# Reading a minibinder interface on an Imm26 family immunity protein

The target, an Imm26 family immunity protein from Flavobacterium, or possibly one domain of it: MHKIQLGSIIEIELADSQFAYGCKFDSIIVGIYKIISSNKLQISDIILNQISVYIAIDNSYLKKRPFKIIGKINLLNDEIYPPDLAWYAEWLPEDSLKRSTIRNKKGKTEYTNKEYYISLVKKGLVMNVFNRPEYLSLWLIDNLNNWPNYEIPLE

The starting design, a minibinder of 70 residues in three helices: DLVRVSQLVGSNKFMVAGFQEMIRDLRENGASEEKVQAAIQDLRDQKRAFRKKLRRKERTSPAVREYARQ

Co-folded model of the target and the binder:
């Protein structure tokens, strides 16, 4: 088991020589920049993009294909932290709303009020969890550019 | 469908771990037994909802059933 340094920039090879990019925000969370490129990018170009999606995946995968660590940025100098992220399961929406639980910016699970919880979900600030890297790659192709894309009403 | 099932399984694993940590923190910080028991019950309910949903998917999808064997 290996730690990945916070601020690590991760290149993710997708199908047909396309690339997505992420930043390691904490022990679990990787933020994915809103760009899919047909060419490999430099970090200075990657970080100009907004982060669209937050994912969780085991660190052991991040050192293997389709992932490659290409460098690091200094999160502490700019006081960059992950946002609060809602625990939201699209297939269990009533259960998710009932609990209104988040992973806060310190990496702790806590209850919050329903109004704040719903605001996070509407912004797409949810934790997207993957057990297998190939499913993440497929999901990013379909979802990175149009996230959030839920059809289940939260109001 | 396998992507969404993978997300469901992964979310449950991390949620269970997060709730267990939250329950420990509540006890260590002197939270009322009522609060602690409510969090424990929420974890139990979440596990039940997860198992019910997963079993339903396994019954209706050979691909999900094969995934669950691994």
């Amino acid at each position: 088991m290996h730690k990945i340094q916070l601020g690590s920039i991760i290149e993710i090879e997708l199908a047909d020589s396309q690339f997505a990019y992420g930043c390691k925000f904490d022990s679990i969370i990787v933020g994915i920049y809103k760009i899919i490129s047909s060419n490999k990018l430099q970090i200075s170009d990657i970080i100009l993009n907004q982060i669209s999606v937050y994912i969780a995946i085991d660190n052991s995968y991040l050192k293997k294909r389709p992932f490659k660590i290409i460098g690091k940025i200094n999160l502490l100098n700019d006081e960059i932290y992950p946002p609060d992220l809602a625990w939201y399961a699209e297939w269990l929406p009533e259960d998710s709303l009932k609990r209104s639980t988040i992973r806060n910016k310190k990496g702790k699970t806590e209850y919050t009020n329903k109004e704040y919880y719903i605001s996070l979900v509407k912004k797409g600030l949810v934790m997207n969890v993957f057990n297998r890297p190939e499913y993440l790659s497929l999901w990013l192709i379909d979802n990175l550019n149009n996230w959030p894309n839920y059809e289940i009403p939260l109001e | 469908d396998l992507v969404r099932v993978s997300q469901l399984v992964g979310s449950n694993k991390f949620m269970v771990a997060g709730f267990q940590e939250m329950i420990r923190d509540l006890r260590e910080n002197g939270a009322s037994e009522e609060k602690v028991q409510a969090a424990i019950q929420d974890l139990r309910d979440q596990k039940r909802a997860f198992r019910k949903k997963l079993r339903r998917k396994e019954r209706t999808s050979p691909a999900v059933r094969e995934y669950a064997r691994q």

The site is rich in aromatic side chains. Binder helix 1 runs past target W87, W91, F130, Y135 and W139 and reaches a strand bearing target K108, T109 and Y111. Helix 2 meets target L92, R99 and Y111, while the end of helix 3 lies by target N131 and R132.

All structures and outcomes here are computed, so every verdict on binding is a prediction from a modeled interface rather than a measurement. Each trial makes one or more replacements in the running best and is compared with it.

## 1. Q7M

Q: What happens when methionine replaces binder Q7, in helix 1?

A: The replacement is predicted to be advantageous, and it enters the running best. Q7 rests against target F130, and M7 keeps that contact while also reaching target W139. A flexible, nonpolar side chain probably suits these two aromatic rings better than a polar amide does.

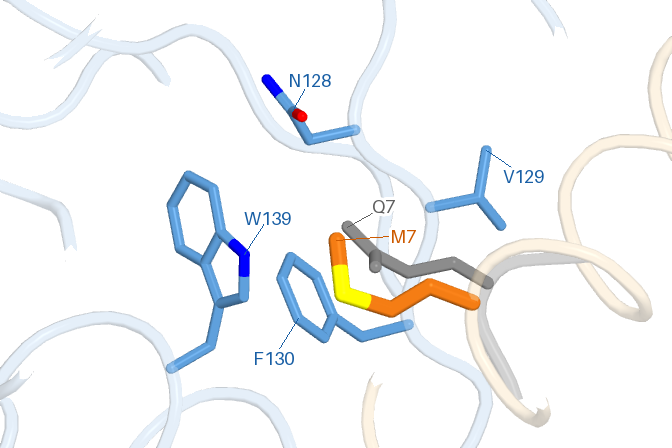
Q7M near target F130 and W139, with the old side chain in gray, the new one in orange and target residues in blue. The close-ups each come from a single predicted structure, whose polar contacts are dashed; some don't hold up in repeat predictions, and the text doesn't count them.

## 2. D42I

Q: How does isoleucine fare in place of binder D42, in helix 2?

A: It is predicted to be severely damaging, so D42 stays. The aspartate forms a hydrogen bond with target Y111, whereas isoleucine can only lean against that residue. Binder M22 and A49 also lose touch with target T109 and L92, respectively. Nonpolar contact seems a poor substitute for the hydrogen bond.

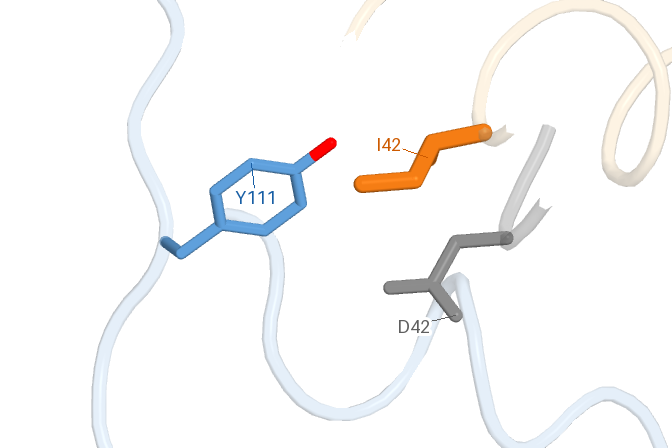
D42I beside target Y111.

## 3. F50L

Q: What does leucine do in place of binder F50, in helix 2?

A: The prediction is that it is damaging, and F50 is retained. Phenylalanine lies against target W91, but leucine finds no lasting contact with the target. Both are hydrophobic, so the difference likely comes from the reach and flat face of the ring.

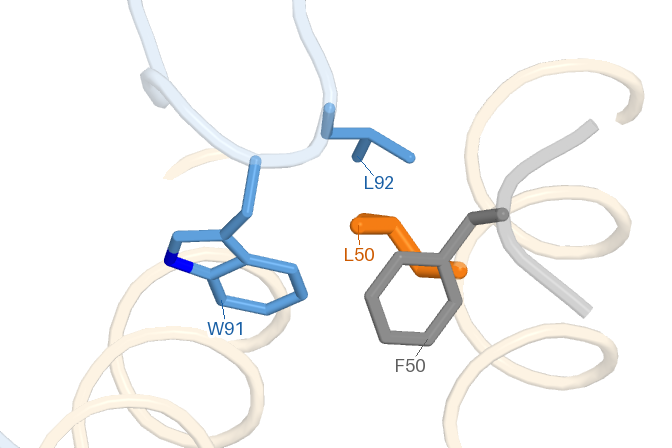
F50L near target W91 and L92.

## 4. M7E/F50K/Y67F

Q: What follows from one replacement in each binder helix, M7E/F50K/Y67F?

A: The set is predicted to be severely damaging and is discarded. Beforehand, M7 touches target F130 and W139, F50 touches target W91, and Y67 hydrogen-bonds to target N131. The variant cannot be placed reliably on the target, so its contacts are unknown. Putting charges at two positions that face aromatic rings could hurt, as could removing the tyrosine hydroxyl, but the effects cannot be separated.

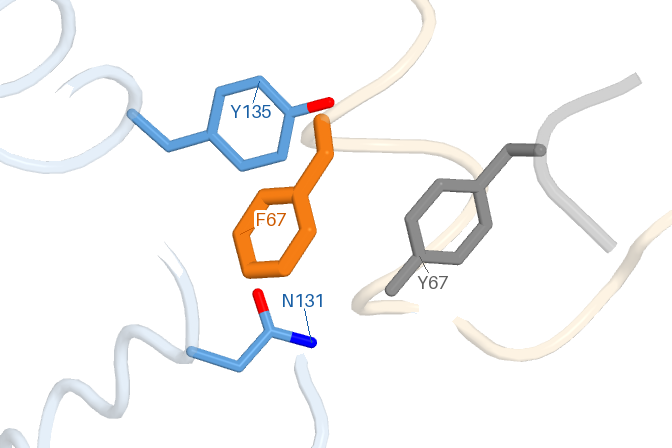
Y67F near target N131 and Y135, with the variant laid onto the earlier design's pose.

## 5. S11Y

Q: What comes of exchanging binder S11, in helix 1, for tyrosine?

A: This exchange is predicted to be advantageous and joins M7 in the running best. Serine only grazes target W87, M127 and V129. Tyrosine settles against target W87, Y88, A89 and V129 and hydrogen-bonds to the backbone of Y88. It appears to fill unused space while finding a polar partner. Elsewhere, binder D42 gains a salt bridge with target R99.

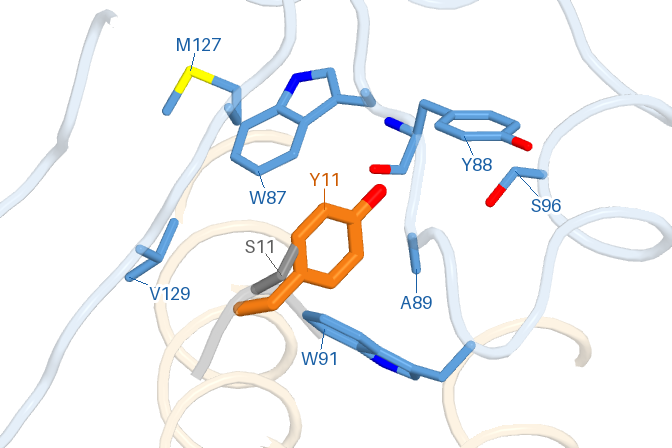
S11Y among target W87, Y88, A89 and V129.

## 6. A49F

Q: How does the design respond to phenylalanine at binder A49, in helix 2?

A: On its own, the replacement is predicted to be damaging, and the running best is unchanged. Alanine touches target D95, and phenylalanine touches both D95 and L92. The added contact does not explain the outcome, a reminder that touching more of the target need not improve a design.

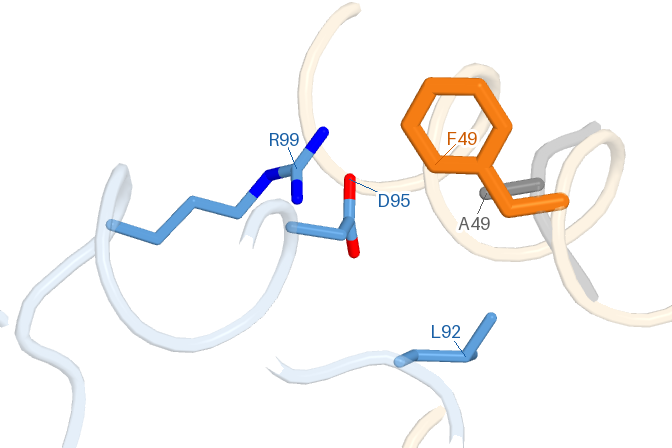
A49F near target L92, D95 and R99.

## 7. M22Q

Q: What is the effect of glutamine at binder M22, in helix 1?

A: A severely damaging effect is predicted, so M22 remains. Methionine lies across target T109, E110 and Y111, while glutamine merely brushes Y111. Nearby, binder F19 loses target T101 and T109 and meets R99 instead. Although the two side chains are similar in length, the polar one apparently cannot hold this stretch of the interface in place.

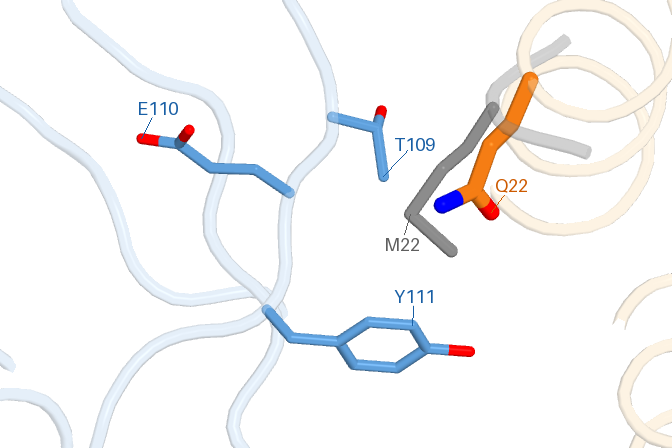
M22Q beside target T109, E110 and Y111.

## 8. F14M

Q: What happens if binder F14, in helix 1, becomes methionine?

A: The replacement is predicted to be tolerated, with essentially no change, and the running best keeps F14. Methionine reaches the same target residues as phenylalanine: I28, A56, W87 and V129. This hydrophobic patch seems to accept a nonpolar side chain with or without a ring.

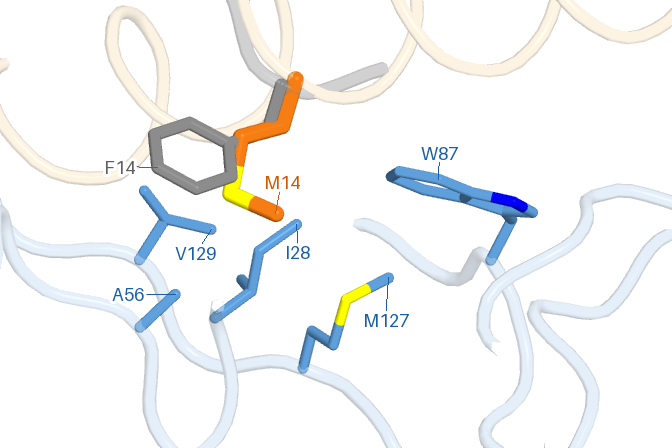
F14M among target I28, A56, W87 and V129.

## 9. Y11R

Q: How does arginine compare with tyrosine at binder position 11?

A: Arginine is predicted to be damaging, and Y11 stays. It retains the contact with target W87 but gives up Y88, A89 and V129, along with the backbone hydrogen bond. Length alone is evidently insufficient, and the shape of the tyrosine probably matters.

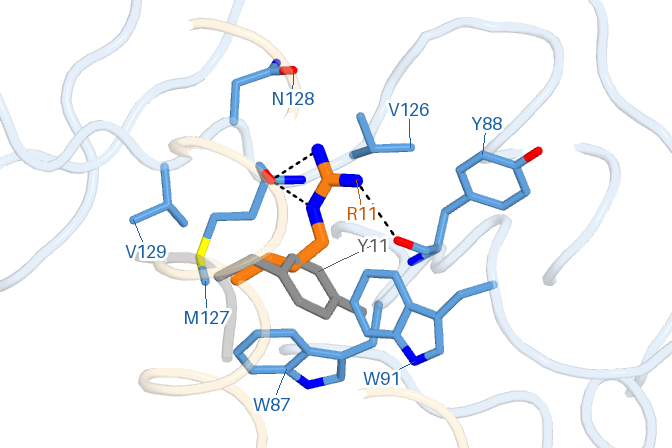
Y11R near target W87, Y88 and V129.

## 10. M15Y

Q: What does tyrosine bring in place of binder M15, in helix 1?

A: Its predicted effect is damaging, so it is not carried forward. Both side chains touch target W87, and tyrosine adds a hydrogen bond to target T101. However, binder F19 trades target T109 for Y111, and binder A49 loses target D95. The bulkier ring may disturb its surroundings by more than the new bond repays.

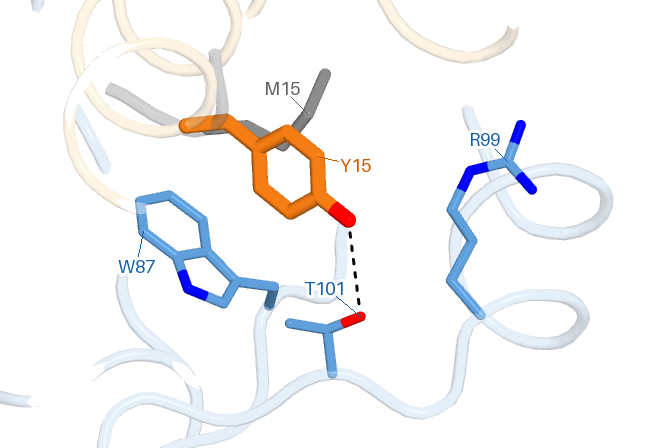
M15Y near target W87, R99 and T101.

## 11. G10W

Q: What results when binder G10, in helix 1, becomes tryptophan?

A: The result is predicted to be severely damaging, and glycine is kept. G10 makes only glancing contact with target V129 and N131. Tryptophan presses against N131, while binder V3 loses target L138 and binder A49 loses target D95. The helix may pass too close to the target here to fit so large a side chain without shifting.

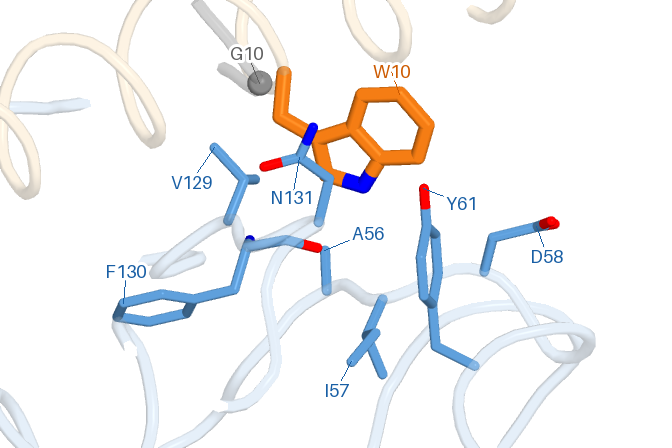
G10W near target V129, F130 and N131.

## 12. F14V/A38E/Y67N

Q: How does F14V/A38E/Y67N, with one replacement per binder helix, turn out?

A: The combination is predicted to be damaging and is set aside. V14 keeps target W87 and V129 but loses I28 and A56. A38 skims target Y111, whereas E38 has no stable partner. N67 hydrogen-bonds to target R132 where tyrosine rested against it. Binder Y11 also slips away from target Y88 and V129. Thinner packing may be the cause, though no single replacement can be blamed.

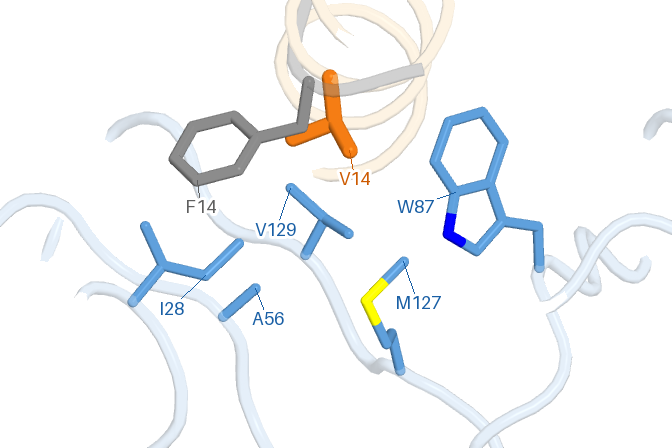
F14V near target I28, A56, W87 and V129.

## 13. M22K

Q: What about lysine at binder M22, in helix 1?

A: Lysine is predicted to be severely damaging, leaving M22 in place. Like glutamine, it gives up the packing across target T109, E110 and Y111 for a faint touch on Y111. No salt bridge appears with target E110, despite the opposite charges. Taken together, the two trials suggest that this position needs a nonpolar side chain.

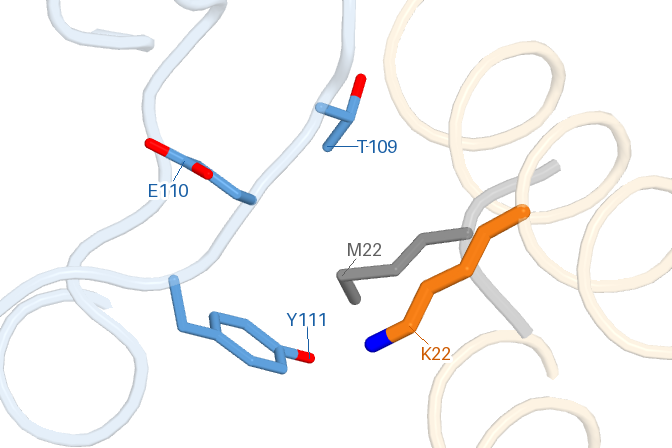
M22K beside target T109, E110 and Y111.

## 14. M7Q/Y11S/G18A

Q: What happens with M7Q/Y11S/G18A, all in binder helix 1?

A: These replacements are predicted to be damaging as a group, and none is kept. Q7 loses target W139, and S11 gives up the tyrosine's packing and its hydrogen bond to target Y88. A18 touches target W87 and T109, where glycine hardly reached T109. The first two replacements undo earlier gains, which plausibly explains the outcome and leaves the worth of G18A unknown.

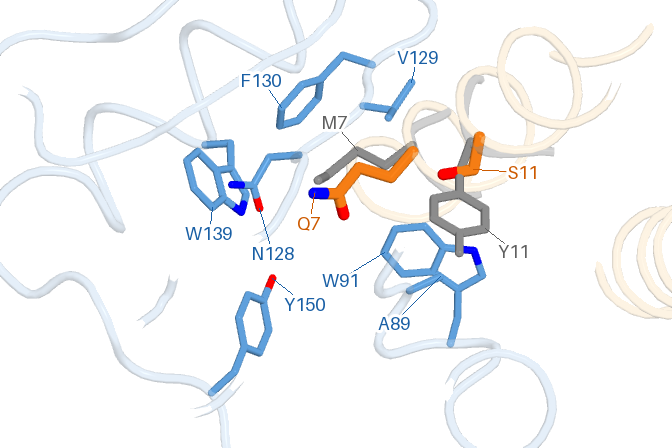
M7Q and Y11S near target A89, W91, V129, F130 and W139.

## 15. A63E

Q: What does glutamate do in place of binder A63, in helix 3?

A: It is predicted to be tolerated and roughly neutral, so the running best stands. Neither side chain makes a persistent contact with the target, which probably leaves the added charge little to help or hinder.

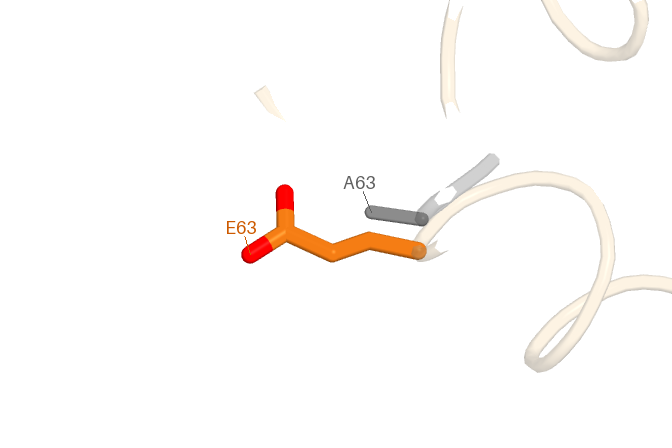
A63E, with no target residue close enough to be drawn.

## 16. S6D/F14V/A49F

Q: How does the binder fare with S6D/F14V in helix 1 and A49F in helix 2?

A: The trio is predicted to be advantageous and becomes the running best. S6 rests on target Y135. D6 keeps that contact, adds one with target N131 and hydrogen-bonds to the backbone of target N131 and R132, a natural role for a carboxylate. V14 holds target I28, W87 and V129 while losing A56, and F49 adds target L92 to D95.

A49F alone was predicted to be damaging, as was an earlier set containing F14V. The bonds from D6 are a tempting explanation, but S6D is never tried alone, so the credit belongs to the combination.

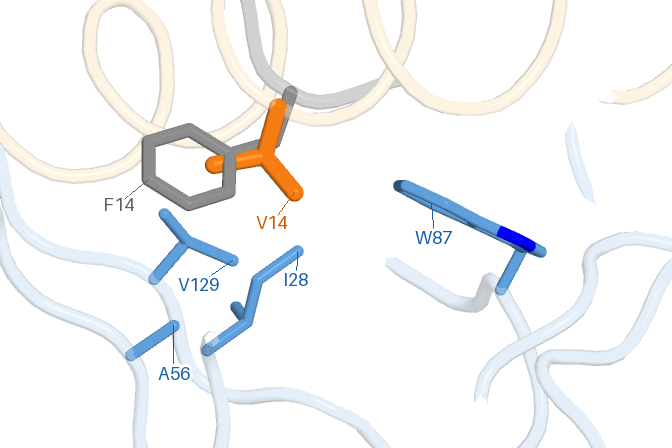
F14V among target I28, A56, W87 and V129.

## The final design

The best design overall carries S6D/Q7M/S11Y/F14V/A49F. It is predicted to be far better than the start, and its interface is modeled with confidence.

Its sequence: DLVRVDMLVGYNKVMVAGFQEMIRDLRENGASEEKVQAAIQDLRDQKRFFRKKLRRKERTSPAVREYARQ

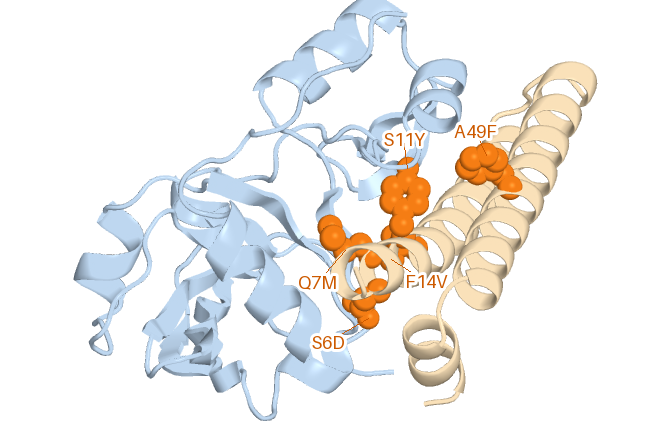
The final complex, with the target in pale blue, the binder in pale orange and the side chains that differ from the start as orange spheres.

## What this target wants from a binder

The predictions favor a largely nonpolar face on binder helix 1. That means methionine at 7 against target F130 and W139, tyrosine at 11 against target W87, Y88, A89 and V129, and methionine at 22 across target T109, E110 and Y111. Position 14 accepts phenylalanine or methionine against target I28, W87 and V129, and valine serves in the final combination. On helix 2, phenylalanine is preferred to leucine at 50, near target W91.

Among the polar contacts, the predictions favor aspartate at binder position 42, paired with target Y111 and R99. Aspartate at 6, bonded to the backbone of target N131 and R132, is favored together with V14 and F49. Binder E21 and D25 form modeled salt bridges with target K108, though neither is tested.

The predictions argue against polar or charged side chains at binder position 22, isoleucine at 42, tryptophan at 10, arginine at 11, tyrosine at 15 and A49F by itself. Added bulk is favored where it appears to fill open space, and disfavored where it seems to cost other residues their contacts.